Mutating a nanobody against a Bacteroidota anti-sigma factor antagonist

The target was an anti-sigma factor antagonist from Bacteroidota, with the sequence: MNITESKAGEINIVSIEGRLDTTNYGELEHHLSSLTDNDEVQILLDLSQLEYISSSGLRILLMFLKKIKAAEGRFMLCSMSNDIKEIFEISGFINIFEIFDDQEAALK

The starting nanobody, numbered sequentially along its chain, was: QVQLVETGGGLVQPGGSLRLSCTASGFLVDLFDMTWYRQAPGKQRELVAVIKGEDGSTNYTDSVRGRFTISRDNTKNMVYLQMNSLKPEDTAVYYCNVKELGSWGQGTQVTVSS

The two are predicted to dock like this:
């Protein structure tokens, strides 16, 4: 799994490539904790290169959604494949996240 | 569609036992914190028990600790509340809840009286 960070205005863009699972969810947790610990709570998670997400990965996303909302921030997702969308639908996550088709839609 | 349906309530004598069930649809119970609440007539709704989605750990309000057990069956997508040593003050409507989704069941009545 590869994680890259960039910034568009005040929004921190975190891009995930590969698989987010039990073996590596701590890497994403570390990146997101670093942002939130420094009051960078405007976050867009770009999922365009995400191939798979496990229940451990979903739990990390829910944890940070709660943390960012408590800090009055914004946690957005974009560019999900159909396979990832299906996982979010089955889990019930589609109902609680702000989800956009792509970065342009999320940033406007 | 997110739905929660509580069953298993009824009339029971003091010292008796009941098992409540909460059937969930539209989400996976092991990803969220699942909670039982109760509301007695004329009282505010109060927390009874929680099972954490993250690690399955449980917690209880003091008045039920040692008597009630929350559990889940991820295969059936269900949450349970085993209630033992029931007392008249346990009489209430019991609700299953998933806070992150803002969803409640319609409740099941538990009545403990001789």
């Amino acid at each position: 799994m590869n994680i890259t960070e960039s910034k568009a205005g005040e929004i921190n863009i975190v891009s995930i490539e590969g698989r987010l699972d039990t073996t590596n969810y701590g890497e994403l947790e570390h990146h997101l904790s670093s942002l939130t610990d420094n009051d960078e709570v405007q976050i867009l998670l770009d999922l365009s290169q995400l191939e798979y997400i496990s229940s451990s990965g979903l739990r990390i996303l829910l944890m940070f959604l709660k943390k960012i909302k408590a800090a009055e921030g914004r946690f957005m997702l974009c560019s999900m494949s159909n396979d990832i969308k299906e996982i979010f639908e089955i889990s019930g996550f589609i109902n609680i996240f702000e989800i956009f088709d792509d970065q342009e839609a999320a940033l406007k | 569609q997110v739905q929660l349906v509580e069953t298993g309530g009824g009339l029971v004598q003091p010292g008796g036992s009941l098992r409540l069930s909460c059937t969930a649809s539209g989400f996976l119970v092991d990803l969220f914190d699942m909670t039982w609440y109760r509301q007695a007539p004329g009282k505010q709704r109060e927390l009874v028990a929680v099972i954490k989605g993250e690690d399955g750990s449980t917690n209880y309000t003091d008045s039920v600790r040692g008597r009630f057990t929350i559990s889940r069956d991820n295969t059936k997508n269900m949450v349970y509340l085993q209630m033992n040593s029931l007392k008249p003050e346990d009489t209430a409507v019991y609700y299953c809840n998933v806070k992150e989704l803002g969803s409640w069941g319609q409740g099941t009545q538990v009545t403990v009286s001789s």

All structures and binding changes described here were predicted by computation, not observed in experiments.

The variant with L to F at position 28 was predicted to bind the target worse than the starting design. L28, in the binder's CDR1, had packed against the target's I90 and S91 and shared a backbone-to-backbone hydrogen bond with S91. No reliable bound structure emerged with F28, so its contacts were unknown, but a rigid ring may have fitted poorly where the chains came so close. The starting design remained the incumbent, the best design so far.

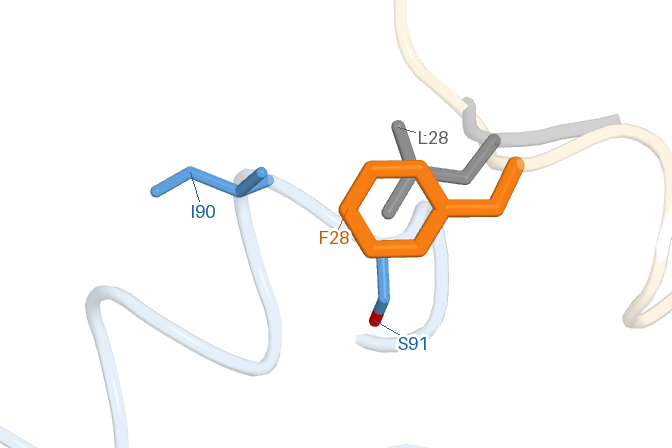
L to F at position 28 near the target's I90 and S91, with the old side chain in gray, the new one in orange and target residues in blue. Each close-up shows one of several predicted models, with close polar atoms joined by dashes; the text goes by what most predictions agree on, which may be fewer bonds.

The next design changed F to L at position 32, and its predicted affinity fell. F32, also in CDR1, had rested against the target's L62 and F93. The variant could not be placed on the target with confidence. Leucine kept the hydrophobic character, which suggested that the size or flat shape of the ring also mattered. F32 was retained.

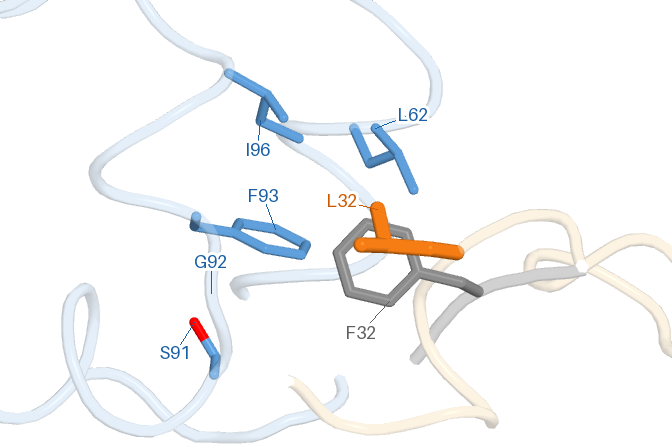
F to L at position 32, with the target's L62, S91, G92, F93 and I96.

For this binder, L to F at position 31 was predicted to help binding. L31 in CDR1 had packed against the target's S55, R59, S91 and F93. F31 kept all of these and also reached L58, while the neighboring F32 exchanged its contact with L62 for one with I96. The larger ring probably filled the space among these helical residues more completely. This design became the incumbent.

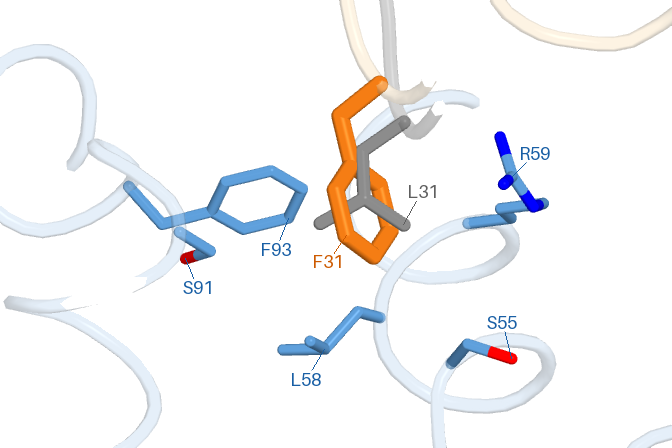
L to F at position 31, with the target's S55, L58, R59, S91 and F93.

Under E to D at position 54, modelled binding was preserved. This CDR2 residue only grazed the target's R59, whichever acid was present. Shortening a side chain so loosely involved apparently cost little and offered little, and the incumbent kept E54.

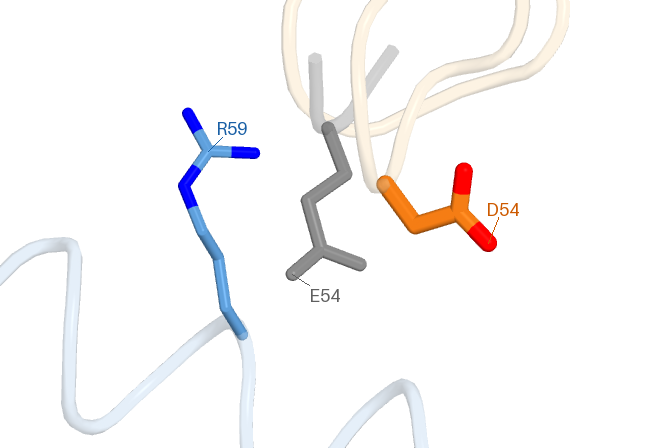
E to D at position 54, with the target's R59.

With D to V at position 30, the design was predicted to engage the target about as well as the incumbent. D30 in CDR1 had formed both a salt bridge and a backbone hydrogen bond with the target's R59. Valine lost the salt bridge but kept the hydrogen bond, and the binder's L101 gained packing against I96. Either the aspartate's charge contributed little or the new packing offset its loss. The mutation was not carried forward.

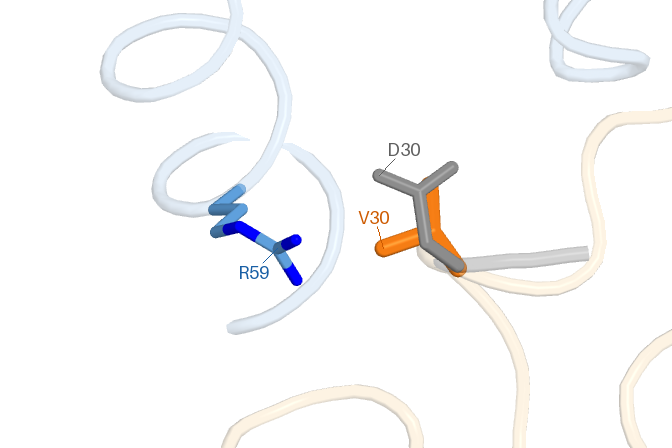
D to V at position 30, with the target's R59.

A design with F to W at position 32 was computed to be a far looser binder than the incumbent. F32 had been lying against the target's F93 and I96, and the tryptophan variant yielded no trustworthy complex. Together with the leucine result, this suggested a site selective for shape, where a fused double ring was too bulky. The incumbent stood.

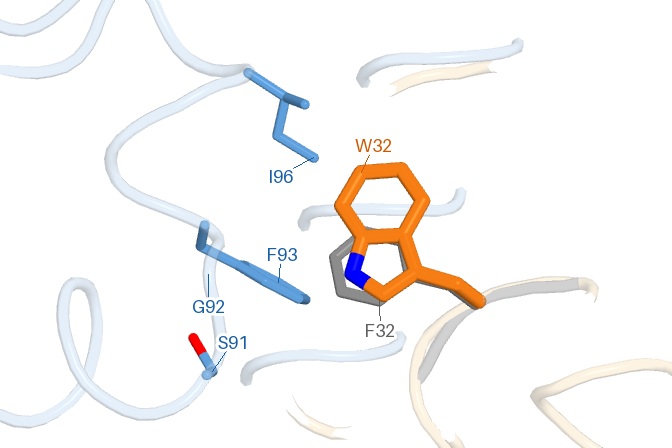
F to W at position 32, laid onto the earlier design's pose, with the target's S91, G92, F93 and I96.

The variant with F to Y at position 27 was predicted to bind worse. Both rings at this CDR1 position made only glancing contact with the target's I90, S91 and G92. The contacts did not explain the loss, and the mutation was dropped.

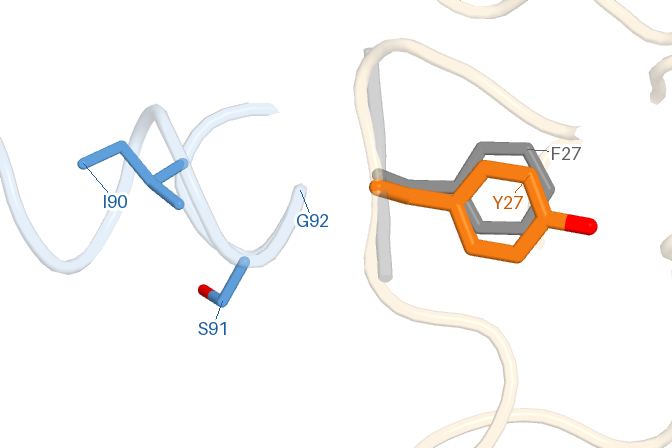
F to Y at position 27, with the target's I90, S91 and G92.

Another design combined G to P at position 26, D to Y at position 30, E to I at position 100 and L to Y at position 101, and its predicted affinity fell sharply. No dependable bound structure was obtained. In the incumbent, D30 had paired with the target's R59, and E100 in CDR3 had packed against K66 and formed a salt bridge with it. G26 and L101 had only brushed the surface around G92 and N95. Removing both acids, or stiffening CDR1 with proline, could have done harm, but the effects could not be separated. None of the mutations was kept.

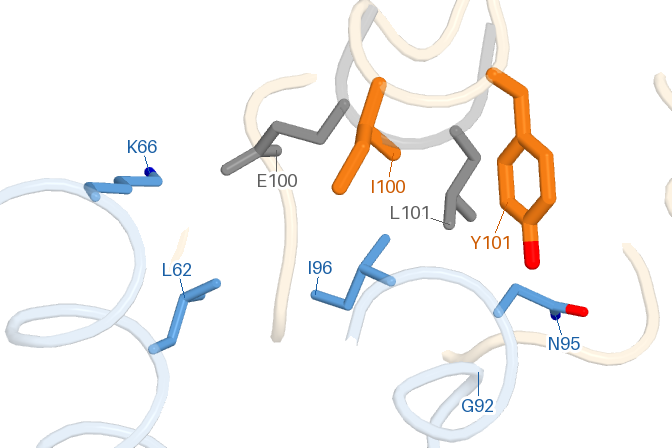
L to Y at position 101 and E to I at position 100, laid onto the earlier design's pose, with the target's L62, K66, G92, N95 and I96.

On its own, D to W at position 30 hindered binding in the prediction. Like valine, tryptophan kept the backbone hydrogen bond to the target's R59 and gave up the salt bridge. Since valine had been tolerated, the missing charge was unlikely to be the whole explanation. The large ring gained no packing and may have been awkward to accommodate. D30 stayed.

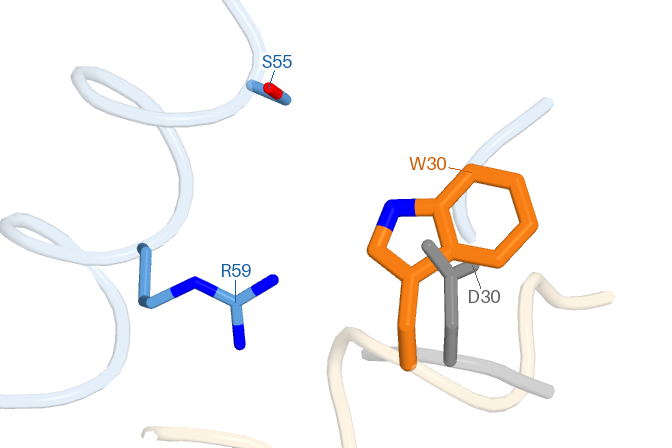
D to W at position 30, with the target's S55 and R59.

Under D to E at position 30, predicted binding was improved. Glutamate made the same salt bridge and backbone hydrogen bond with the target's R59 as aspartate had, so no new contact accounted for the gain. Its extra methylene may have let the charges meet in a more relaxed geometry, making the pair more useful than it had been with aspartate. This design, carrying E30 and F31, became the incumbent.

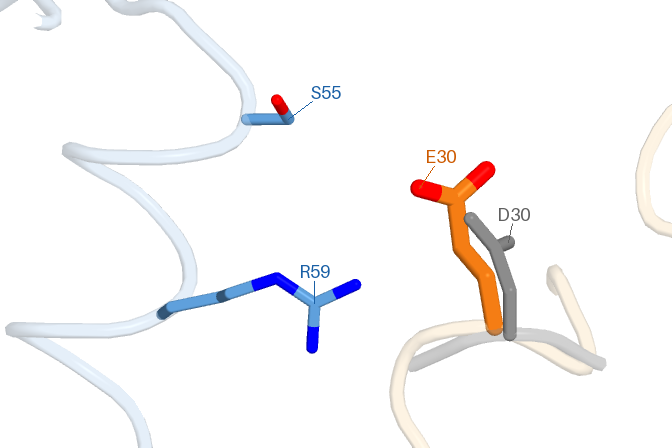
D to E at position 30, with the target's S55 and R59.

With L to H at position 28, F to L at position 32, E to D at position 54 and L to V at position 101, the target was engaged far worse in the model than by the incumbent. The variant had no credible placement. It replaced L28, which had packed on the target's I90 and S91, with a polar ring, and removed the phenyl ring that had met F93 and I96. Leucine at position 32 had already been unfavorable alone and aspartate at position 54 neutral, so the former was a plausible contributor. The whole set was discarded.

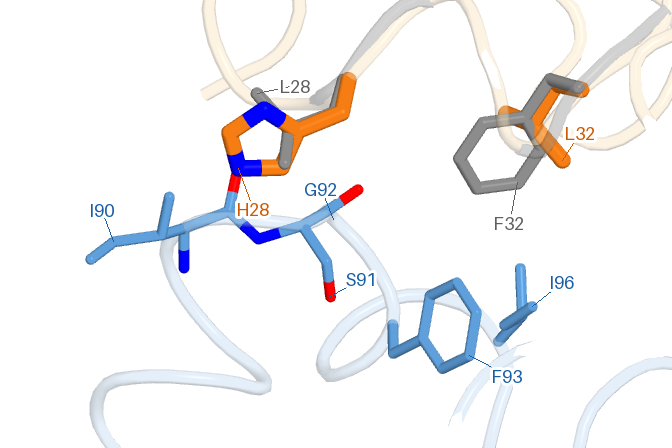
F to L at position 32 and L to H at position 28, laid onto the earlier design's pose, with the target's I90, S91, G92, F93 and I96.

A design with F to L at position 27, F to Y at position 32, K to E at position 99 and L to M at position 101 was computed to be a tighter binder than the incumbent. F32 had packed against the target's F93 and I96. Y32 packed against S91 and F93 and hydrogen-bonded to the backbone of S91, G92 and F93, a natural role for a hydroxyl at the tip of a ring. In CDR3, M101 settled against G92, N95 and I96, which leucine had only skimmed. The binder's D33 also gained a salt bridge with the target's K66.

L27 remained as peripheral as F27 had been, and position 99 made no lasting contact with either side chain. The new interactions offered likely reasons for the gain, but this comparison could not credit any single mutation. All four passed into the new incumbent.

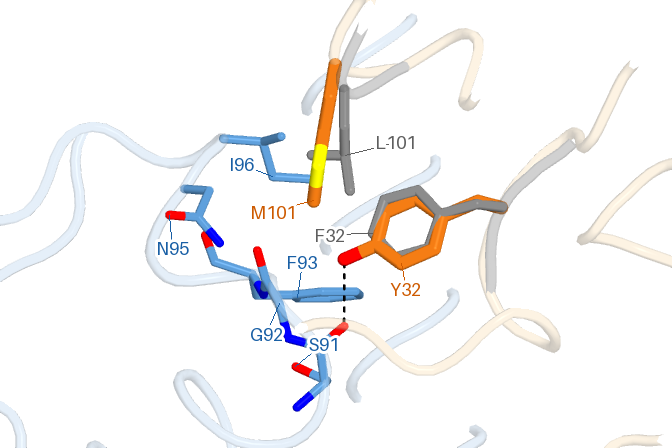
F to Y at position 32 and L to M at position 101, with the target's S91, G92, F93, N95 and I96.

The variant with F to L at position 31, Y to F at position 32, E to G at position 100 and G to A at position 102 was predicted to bind far worse. Its position on the target was uncertain. The mutations removed the ring that had reached the target's L58, the hydroxyl suited to the backbone around G92 and the acid paired with K66, whereas G102 had made no persistent contact. The losses may have added up, and the incumbent was unchanged.

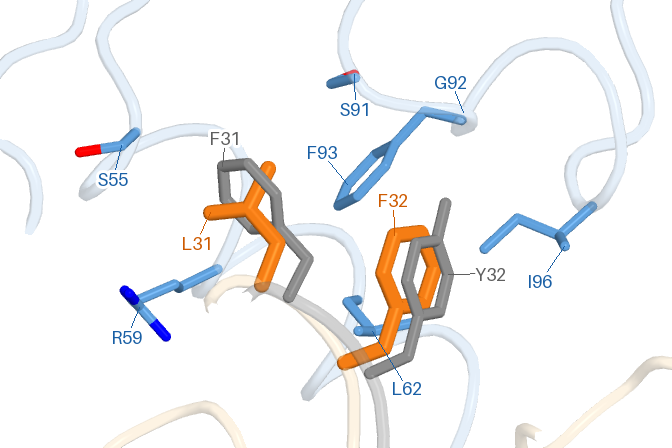
F to L at position 31 and Y to F at position 32, with the target's S55, R59, L62, S91, G92, F93 and I96.

The binder was next modified by L to F at position 27, F to L at position 31, E to G at position 100 and M to Y at position 101, and its computed affinity dropped steeply. L31 packed against the target's L58 and S91 but lacked the contacts F31 had made with S55, R59 and F93. G100 lost both the packing and the salt bridge with K66 and merely grazed I96. Y101 hydrogen-bonded to the backbone of G92 but packed only on I96, while Y32 gained contact with L62 and position 27 stayed marginal. The gains apparently could not make up for the losses, though no mutation could be singled out. The design was set aside.

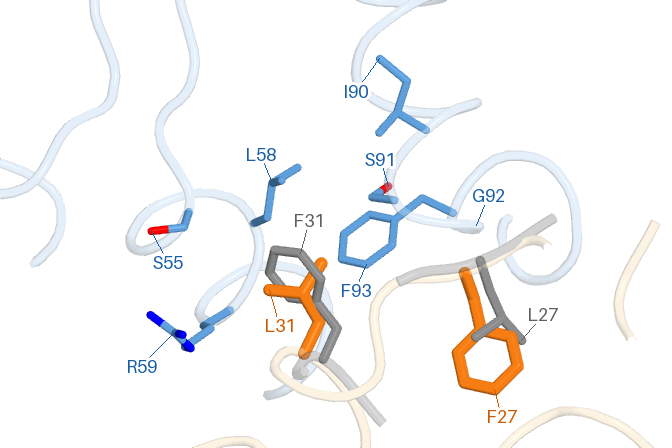
F to L at position 31 and L to F at position 27, with the target's S55, L58, R59, I90, S91, G92 and F93.

For this binder, G to F at position 26 was predicted to hinder binding. G26 had lain lightly against the target's E89, G92 and N95. F26 packed against S91 and G92, the binder's V2 met N95, and L27 formed a backbone-to-backbone hydrogen bond with I90. However, L28 lost its packing on I90 and its hydrogen bond with S91, and E30 lost its backbone hydrogen bond to R59. The ring seemed to have shifted CDR1, making new contacts at the expense of better ones. G26 was retained.

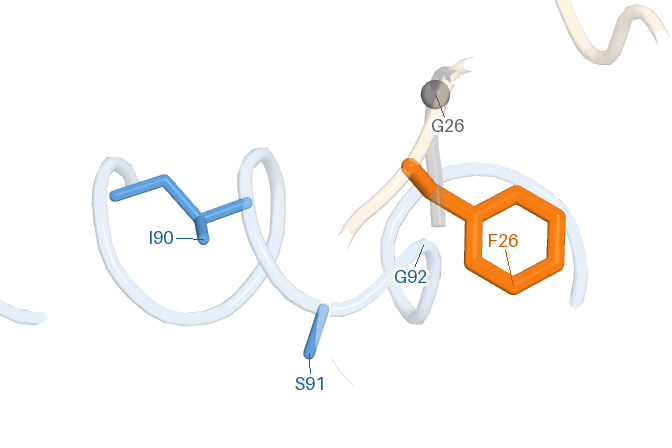
G to F at position 26, with the target's I90, S91 and G92.

Under G to S at position 26, L to F at position 27, L to V at position 28 and Y to H at position 32, predicted binding was severely impaired. No convincing complex was found. Positions 26 and 27 had been at the fringe of the interface, but L28 and Y32 had both held the target around S91. The shorter valine and histidine may have fallen short of those contacts, although neither was tested alone. The incumbent stood.

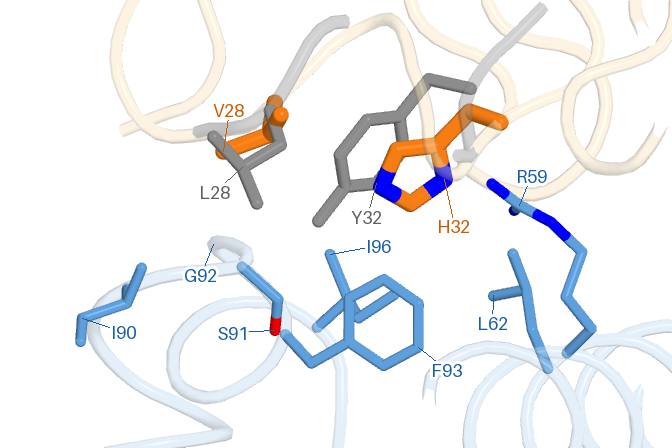
Y to H at position 32 and L to V at position 28, laid onto the earlier design's pose, with the target's R59, L62, I90, S91, G92, F93 and I96.

With Y to M at position 32, the design was expected to engage the target worse than the incumbent. Methionine still packed against the target's F93 but lost the packing on S91 and the hydrogen bonding to the backbone of S91, G92 and F93. This isolated mutation supported a contribution from tyrosine, though it did not separate the ring from the hydroxyl. Y32 was kept.

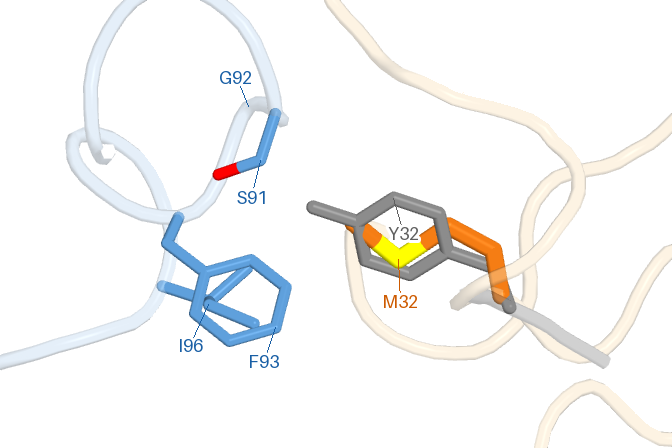
Y to M at position 32, with the target's S91, G92, F93 and I96.

The best design overall carried L27, E30, F31, Y32, E99 and M101 in place of the starting residues. It was predicted to bind far better than the starting nanobody, with moderate confidence in the modelled interface.

Its sequence was: QVQLVETGGGLVQPGGSLRLSCTASGLLVEFYDMTWYRQAPGKQRELVAVIKGEDGSTNYTDSVRGRFTISRDNTKNMVYLQMNSLKPEDTAVYYCNVEEMGSWGQGTQVTVSS

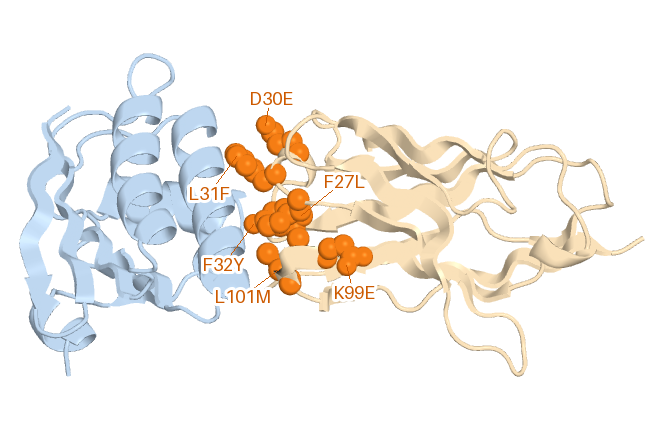
The whole final complex, with the target in pale blue, the binder in pale orange and the side chains that differ from the start as orange spheres.

The predictions favored a binder whose CDR1 fitted closely against the target's helical residues from S55 to R59 and the stretch from I90 to F93. Position 31 did best with phenylalanine, packed among S55, L58, R59, S91 and F93. Position 32 favored tyrosine, a single ring with a polar tip for the backbone around G92. Position 28 favored leucine against I90 and S91, with its backbone bonded to S91. In CDR3, a flexible methionine at position 101 covered G92, N95 and I96, although its benefit was never isolated.

The favored design also met the target's positive charges with acids. E30 paired with R59, which was further held by backbone hydrogen bonds from the binder's E30 and G53, while D33 and E100 paired with K66. E100 was replaced only alongside other mutations, so its own worth remained uncertain. The predictions argued against phenylalanine at positions 26 and 28, tyrosine at position 27, tryptophan at positions 30 and 32, and aliphatic side chains at position 32. Added bulk was favored where it appeared to fill available space while leaving the backbone hydrogen bonds of CDR1 intact.